# Side-chain requirements of an antibody Fv directed at a DUF4440 domain-containing protein

A protein surface rich in charged side chains poses a chemical problem: every polar group that a binder buries loses its water and needs a replacement partner. The site on this DUF4440 domain-containing protein, from a Gemmatimonadota bacterium, was such a surface. It mixed arginines and acidic residues with a few nonpolar groups across a helix, strands and loops.

Target sequence: MRTSILLLATLLPVGAAQALAQATDEFVARETAVWQAVKDKQLDAFTAALDTSVVGVYADGIHTRAAEVASVRQANLRSFTLTEFATRRLDPRTTLLTYRAVVAGDAGGQDFSGTYWVASLWRQIGGRWRTVFHTEIKAP

Starting Fv: VH: EVQLVESGGGLVQPGGSLRLSCAASGFDFDWYWMHWVRQAPGKGLEWVAVISGDGSDTAYADSVKGRFTISADTSKNTAYLQMNSLRAEDTAVYYCARDNRYSQSSLGYWGQGTLVTVSS VL: DIQMTQSPSSLSASVGDRVTITCRASQDVIILLAWYQQKPGKAPKLLIYSASRLQSGVPSRFSGSGSGTDFTLTISSLQPEDFATYYCQQGLDSPRTFGQGTKVEIK

Modelled complex:
């Protein structure tokens, strides 16, 4: 499936498109580091990226922070490739990141390998960037 | 053209208070983060505080927590640093800086600095 | 707090030399690392952001590299106007922290 992820840069102020591209680089790096923490089984690093109010939405339901951590603890993520990043600055401390993820992995003997469309919402809270929302939609 | 102009520096006695201003122009103020960074005579750079342009989030260096307050008046495109209970070690040139348009982790624009001297 | 350690603290070099300054972070800062130049009596000036991106208006003889904890600023051919102090700065989280600085003197 070829998904057109609309970049909402046209609603941003003059210069926003350039700022969006550069903010994407840094948020791409932050998001990729979270995936790497999962792959490397660095649960403390993964947990540190999550705000206490984080909500995740998945095929098996809605996860709070504790459920996110429990899921990652059980996951064996063998590989990931993240592409097609787009960002939208919603306000000075809130950035929406969307992308495509191709993953290989299993959890408790169940294979979750596949292609996913992903959204993450990052917010600066007390001077620290944290994920406050994450969702994954498995492609057909 | 981005411009940042600090004001309000001067000589103050220990225990005194001072309010610095950073007047900003040439950009959409509420989309950026405003920082204060200080430099003691002959020393390196020390980050002091940050505020989001809409005033909704702040953070401080441990050395100033409880004594300094950063604030912003978005309608005037101005950030402030209220400095209370000043100490000799607060003597420095205080710079305001804005994050970089292309990098929220870096400080793309700086004012000229304003000198604060804390001395009897 | 994330500690940033620069090396060397100072150096002297001739015009045309290749100069390398290093910065080590006490923990992983990914690519969230900036380099600044400061001349006496002036405000700092951003040179490099996101570890390797050149700020607009900065000469191409400046370059940055690294990720994680080890970063390098390189001046490929030192010019007389490059006499200055250079600072690295991590921008992963607050408090933002700077290296102690590297003074570059032109012989």
């Amino acid at each position: 499936m070829r998904t057109s992820i609309l970049l909402l840069a046209t609603l941003l102020p003059v210069g926003a498109a350039q700022a969006l591209a550069q903010a994407t680089d840094e948020f791409v790096a932050r998001e990729t580091a979270v995936w790497q923490a999962v792959k490397d089984k660095q649960l403390d690093a993964f947990t540190a990226a999550l705000d206490t109010s984080v909500v995740g939405v998945y095929a098996d339901g809605i996860h709070t922070r504790a459920a996110e951590v429990a899921s990652v603890r059980q996951a064996n993520l063998r590989s990931f490739t993240l592409t097609e990043f787009a960002t939208r600055r919603l306000d000075p401390r809130t950035t929406l990141l969307t992308y495509r993820a191709v993953v290989a992995g299993d959890a408790g003997g169940q294979d979750f390998s596949g292609t996913y469309w992903v959204a993450s919402l990052w917010r600066q809270i007390g001077g620290r960037w944290r994920t406050v929302f994450h969702t994954e939609i498995k492609a057909p | 053209e981005v411009q940042l102009v600090e004001s309000g520096g001067g000589l103050v006695q220990p225990g005194g208070s001072l309010r610095l201003s950073c007047a900003a122009s040439g950009f959409d103020f509420d989309w950026y983060w405003m920082h204060w960074v200080r430099q003691a005579p002959g020393k390196g750079l020390e980050w002091v505080a940050v505020i989001s342009g809409d005033g909704s989030d702040t953070a401080y260096a441990d050395s100033v927590k409880g004594r300094f307050t950063i604030s912003a008046d978005t309608s005037k495109n101005t950030a402030y640093l209220q400095m209370n209970s000043l100490r000799a070690e607060d003597t420095a040139v205080y710079y305001c800086a804005r994050d970089n348009r292309y990098s929220q982790s870096s400080l793309g624009y700086w004012g000229q600095g304003t000198l604060v001297t804390v001395s009897s | 707090d994330i500690q940033m350690t620069q090396s060397p603290s100072s150096l002297s070099a001739s015009v045309g030399d290749r100069v390398t300054i290093t910065c080590r972070a006490s923990q992983d800062v990914i690519i969230l690392l900036a380099w600044y130049q400061q001349k006496p009596g002036k405000a700092p000036k951003l040179l490099i952001y996101s570890a390797s991106r050149l700020q607009s208006g900065v000469p191409s003889r400046f370059s940055g590299s690294g990720s994680g904890t080890d970063f390098t600023l390189t001046i490929s051919s030192l010019q007389p106007e490059d006499f200055a102090t250079y600072y690295c700065q991590q921008g992963l989280d607050s408090p933002r922290t700077f290296g102690q600085g590297t003074k570059v003197e032109i012989k």

All structures and binding outcomes below were computed, and none was tested by experiment. Residues are numbered sequentially along each chain, not by an antibody scheme. Binder residues are marked VH or VL.

In the starting model, VH CDR3 hydrogen-bonded to target Glu26, and VL CDR1 lay along the helix from there to target Ala33. VH CDR1 and CDR2 covered the target from Arg89 to Arg93 and from Gln124 to Gly127, while VL CDR3 met target Arg30 and Gly127 to Trp129.

## Trial 1. VH Ser105Lys

VH Ser105Lys appeared to impair predicted binding severely relative to the starting design. The serine had hydrogen-bonded to target Glu26 through both backbone and side chain, whereas the variant could not be docked with any confidence. Although lysine complements glutamate in charge, it was probably too long for a position where a small hydroxyl already reached the carboxylate. The starting design was kept.

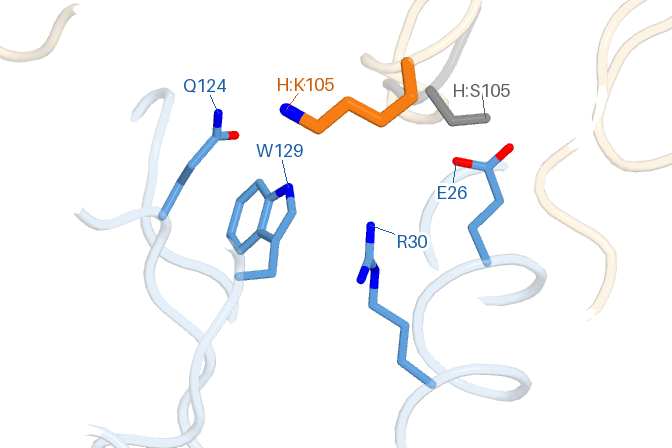
VH Ser105Lys overlaid on the earlier pose near target Glu26, Arg30, Gln124 and Trp129, with the old side chain gray, the new one orange and target residues blue. These views use one predicted model apiece and draw its polar contacts as dashes; a bond that most other predictions lack is treated as absent in the text.

## Trial 2. VH Ser56Glu

The Fv carrying VH Ser56Glu outperformed the starting design in predicted binding. In CDR2, the serine's hydrogen bond to target Arg93 gave way to glutamate packing against that arginine. VH Asp54 gained a salt bridge to Arg93, VH Ser52 also settled against it, and VH Trp31 met target Pro92, although VL Asp93 lost its bond to the target Trp129 backbone. A more acidic loop enclosing the arginine plausibly explained the gain. The mutation was carried forward.

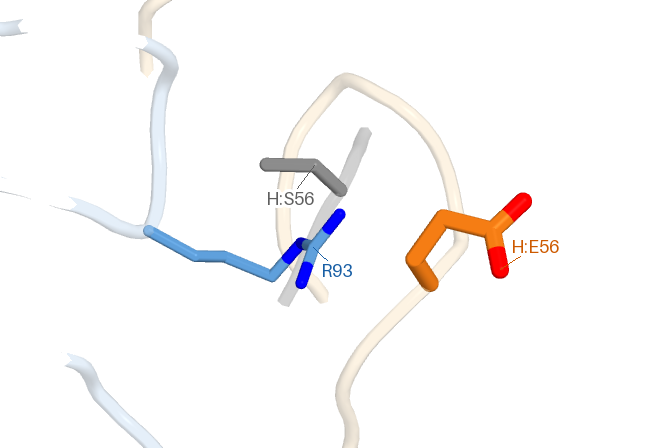
VH Ser56Glu beside target Arg93.

## Trial 3. VH Arg101Lys

With VH Arg101Lys, predicted binding held at the level of the best design so far. Neither side chain at this CDR3 position touched the target consistently, and the exchange preserved the positive charge, so little was at stake. Arginine was retained.

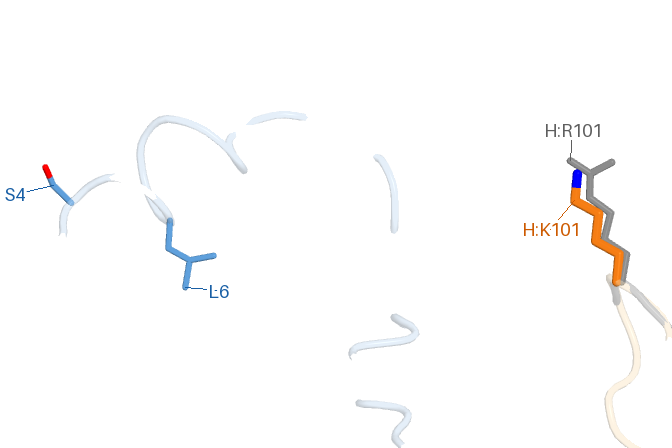
VH Arg101Lys with target Ser4 and Leu6.

## Trial 4. VL Ser50Thr

VL Ser50Thr appeared to have no effect on modelled binding. The CDR2 serine had hydrogen-bonded to target Glu26, and threonine simply rested against it. That bond seemed replaceable, perhaps because VH CDR3 also supplied donors to the carboxylate. The mutation was not adopted.

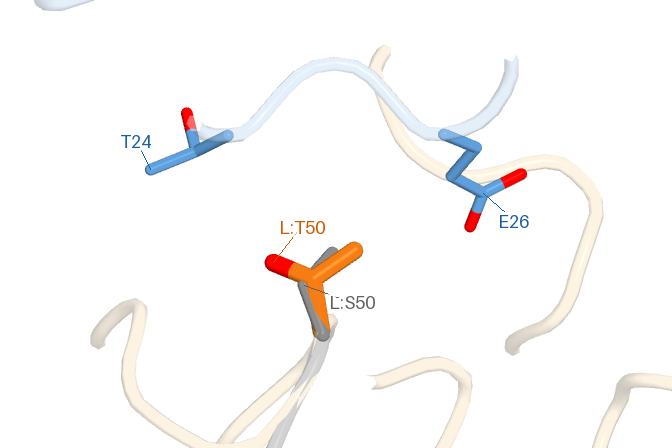
VL Ser50Thr near target Thr24 and Glu26.

## Trial 5. VH Asp30Asn and VL Gly91Ala

The variant combining VH Asp30Asn and VL Gly91Ala underperformed the best design so far in predicted binding. VH residue 30 only grazed target Pro92 in either form. The backbone of VL Gly91 had hydrogen-bonded to target Arg30, a bond that alanine did not keep. VH Ser103 and the VH Ser105 backbone also released target Glu26, despite new contacts elsewhere with target Arg89 and Gly127. The added methyl may have disturbed the fit against the helix, but neither mutation was tested alone. Both were discarded.

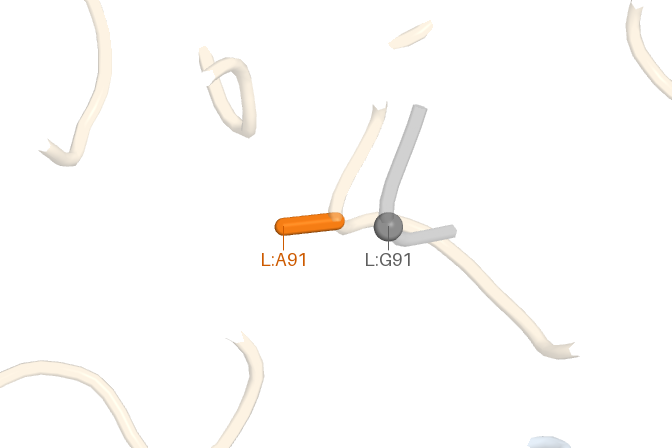
VL Gly91Ala, with no target residue near enough to be drawn.

## Trial 6. VH Ser105Leu and VL Tyr49Asn

When VH Ser105Leu was paired with VL Tyr49Asn, predicted binding worsened greatly. Leucine kept the backbone bond to target Glu26 but offered only hydrocarbon in place of the hydroxyl, and VH Ser103 lost its bond to the same glutamate. New contacts with target Thr24 and Arg89 did not compensate. Framework position VL 49 had no lasting target contact before or after, although an indirect effect could not be excluded. Taken with the lysine variant, the result suggested that VH 105 needed a small hydrogen-bond donor. Neither mutation was kept.

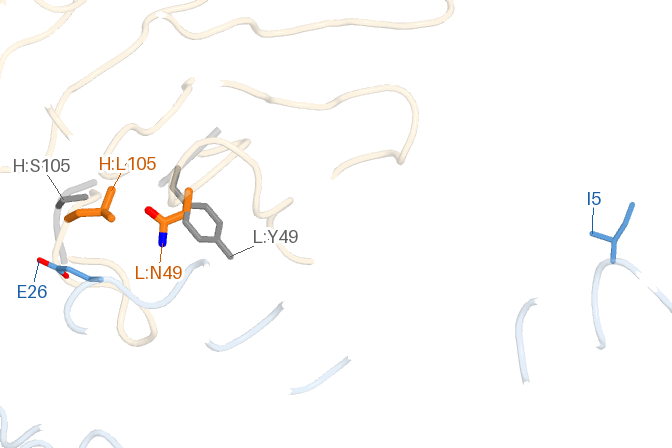
VH Ser105Leu and VL Tyr49Asn with target Ile5 and Glu26.

## Trial 7. VH Trp33Phe

VH Trp33Phe appeared to improve predicted binding over the best design so far. This CDR1 tryptophan had hydrogen-bonded to the backbone of target Pro92 and packed against target Arg93 and Gln124. Phenylalanine gave up the bond, kept the packing and additionally reached target Trp129, while VH Asp54 slipped off Pro92. A compact, nonpolar ring apparently fitted here well enough to outweigh the lost hydrogen bond. The mutation joined VH Ser56Glu.

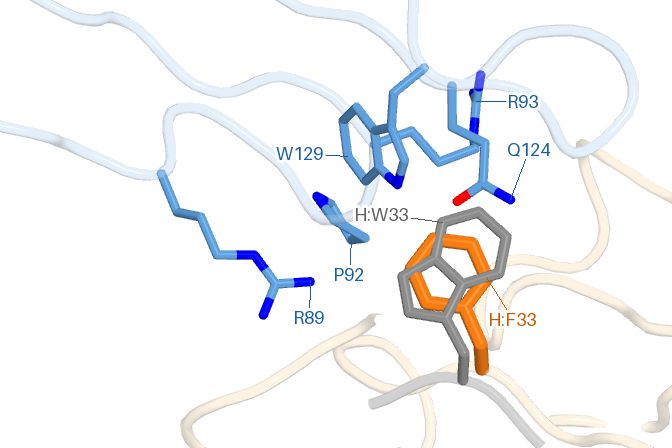
VH Trp33Phe among target Arg89, Pro92, Arg93, Gln124 and Trp129.

## Trial 8. VH Tyr32His

The Fv bearing VH Tyr32His matched the best design so far in computed binding. Neither ring at this CDR1 position engaged the target steadily. A hydrogen bond appeared between VH Gln104 and target Trp129, without evident benefit. The best design so far was unchanged.

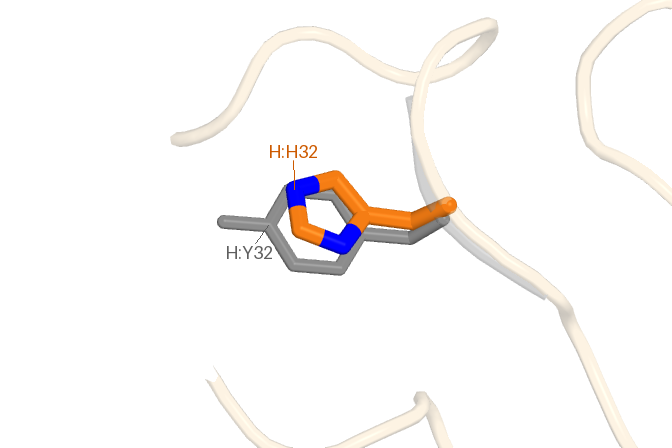
VH Tyr32His, which had no target residue close enough to show.

## Trial 9. VH Tyr32His and VH Gln104Leu

For VH Tyr32His together with VH Gln104Leu, predicted binding improved. The histidine again stayed out of the interface. In CDR3, glutamine had packed against target Trp129 and bonded through its backbone to target Glu26. Leucine preserved both interactions and extended the packing to target Ala23 and Phe27. VH Asp54 gained packing on target Pro92 and Arg93, and VH Asp57 a bond to target Gln124, while VL contacts with target Thr24 were lost.

Because the histidine alone had been neutral, leucine was the likely source of the gain, presumably by covering a hydrophobic patch without burying an amide. Both mutations were carried forward.

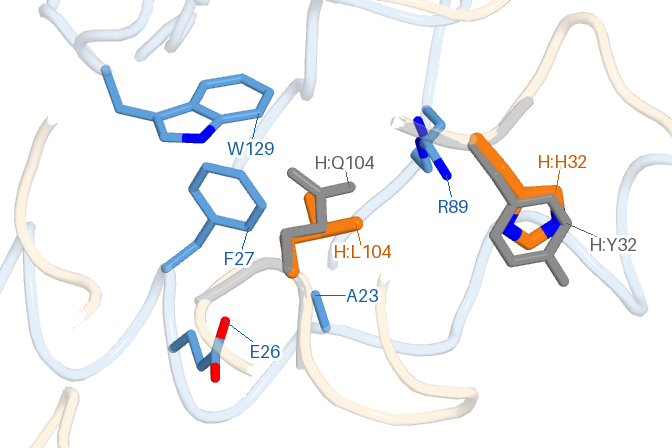
VH Gln104Leu and VH Tyr32His, with the earlier binder overlaid on the new pose, near target Ala23, Glu26, Phe27, Arg89 and Trp129.

## Trial 10. VH Tyr102Ser

VH Tyr102Ser appeared to leave predicted binding essentially unchanged. The CDR3 tyrosine had lain against target Gln22, whereas serine made no persistent contact, and VH Leu104 lost touch with target Ala23. These contacts at the edge of the site seemed to contribute little. Tyrosine was retained.

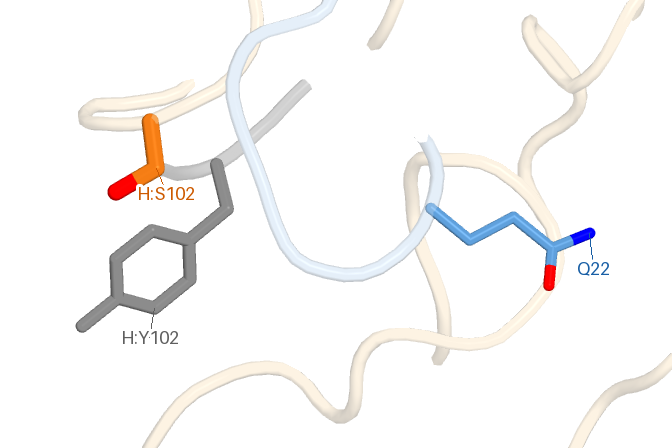
VH Tyr102Ser beside target Gln22.

## Trial 11. VH Phe33Tyr

The variant with VH Phe33Tyr fell short of the best design so far in predicted binding. Tyrosine still packed against target Arg93 and Gln124 but, like the original tryptophan, missed target Trp129. VH Asp54 and VH Glu56 also lost their packing around Arg93, although VL Arg96 gained a bond to the target Gly127 backbone. The extra hydroxyl may have been too bulky or too polar for this space. Phenylalanine was kept.

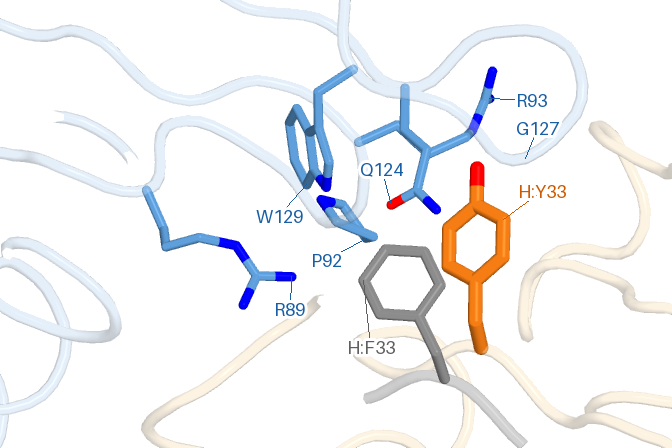
VH Phe33Tyr among target Arg89, Pro92, Arg93, Gln124, Gly127 and Trp129.

## Trial 12. VL Ile30Leu and VL Ser94Tyr

With VL Ile30Leu and VL Ser94Tyr together, modelled binding worsened. Leucine in CDR1 touched the same target residues as isoleucine had: Ala29, Arg30 and Ala33. In CDR3, serine had hydrogen-bonded to the target Gly127 backbone through its own backbone and side chain, whereas tyrosine merely lay against it. VL Asp93 also stopped packing on target Arg128, and VH Asp57 on target Gln124. The lost hydrogen bonds were the more plausible cause, but the mutations were not separated. Both were dropped.

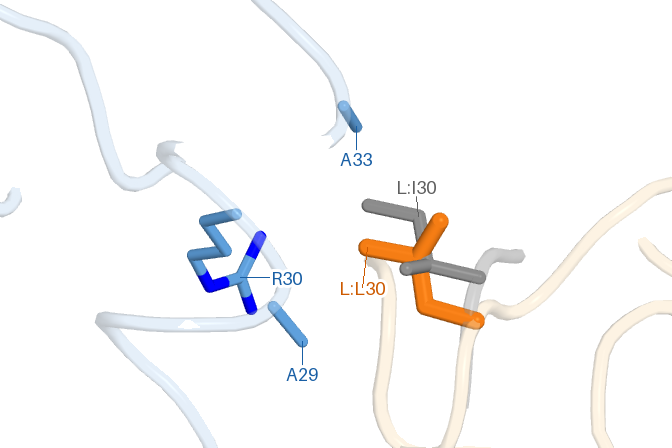
VL Ile30Leu beside target Ala29, Arg30 and Ala33.

## Trial 13. VH Asp54Thr

VH Asp54Thr appeared to make no difference to predicted binding. Aspartate had packed against target Pro92 and Arg93 and formed a salt bridge with the latter, while threonine only brushed Pro92. VH Glu56, however, took over the salt bridge, suggesting that either carboxylate could serve this arginine. Aspartate was retained.

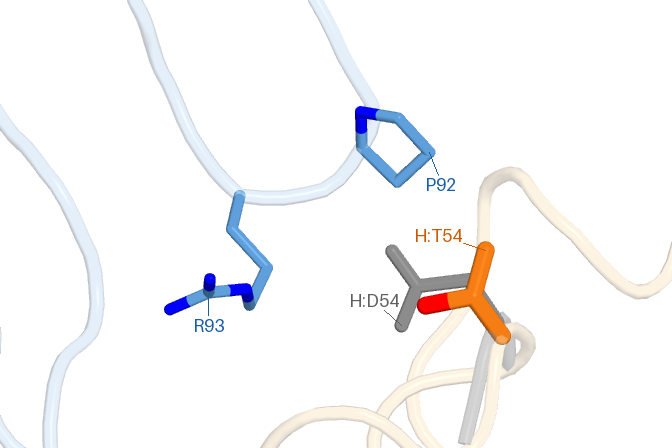
VH Asp54Thr near target Pro92 and Arg93.

## Trial 14. VH Phe33Val

The Fv carrying VH Phe33Val underperformed the best design so far by a wide margin in predicted binding. Where phenylalanine had packed against target Arg93, Gln124 and Trp129, valine scarcely reached Gln124, and new packing of VH Trp31 on target Leu90 did not make up the loss. Hydrophobicity was apparently insufficient without the reach of a ring. The mutation was discarded.

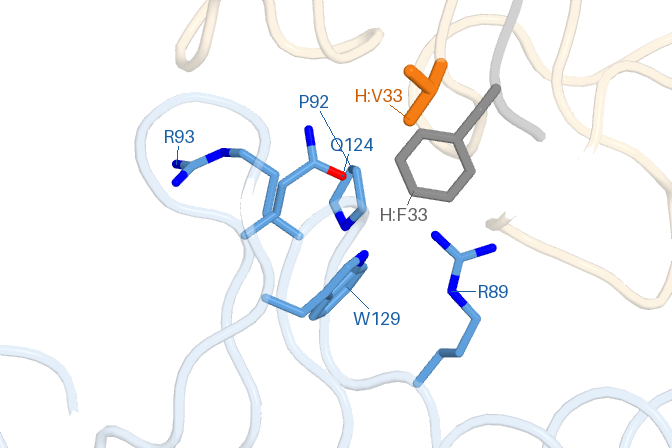
VH Phe33Val with target Arg89, Pro92, Arg93, Gln124 and Trp129.

## Final design and requirements of the target

The best design overall came from trial 9 and carried VH Tyr32His, Trp33Phe, Ser56Glu and Gln104Leu. Its interface was modelled with confidence, and its predicted binding was far better than that of the starting Fv.

Final Fv: VH: EVQLVESGGGLVQPGGSLRLSCAASGFDFDWHFMHWVRQAPGKGLEWVAVISGDGEDTAYADSVKGRFTISADTSKNTAYLQMNSLRAEDTAVYYCARDNRYSLSSLGYWGQGTLVTVSS VL: DIQMTQSPSSLSASVGDRVTITCRASQDVIILLAWYQQKPGKAPKLLIYSASRLQSGVPSRFSGSGSGTDFTLTISSLQPEDFATYYCQQGLDSPRTFGQGTKVEIK

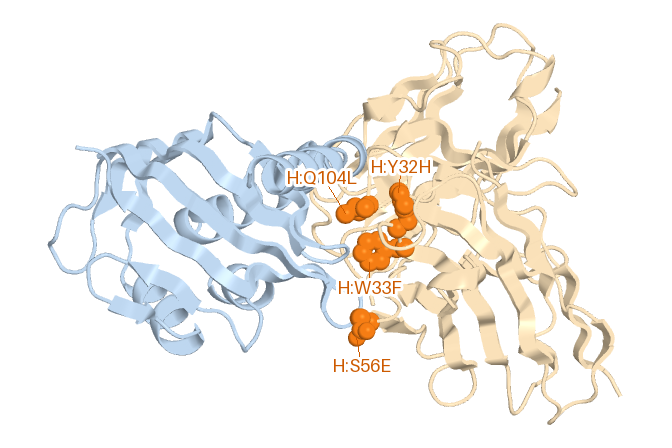
The whole final complex, with the target pale blue, the binder pale orange and side chains that differ from the start as orange spheres.

The predictions favored nonpolar side chains of the right size around target Trp129. At VH 33, phenylalanine was preferred to tryptophan, tyrosine and especially valine. At VH 104, leucine linked that tryptophan to target Phe27. Target Arg93 was best served by an acidic VH CDR2, with glutamate at VH 56, in whose presence VH Asp54 was replaceable.

Elsewhere, the predictions favored small residues able to hydrogen-bond at close range: serine at VH 105 for target Glu26 and, on the weaker evidence of paired mutations, VL Gly91 for target Arg30 and VL Ser94 for target Gly127. VH 32, 101 and 102 and VL 50 tolerated the substitutions tried. The changes to avoid were removing the ring at VH 33 or adding a hydroxyl to it, and crowding the short polar contacts with larger side chains, even one of complementary charge.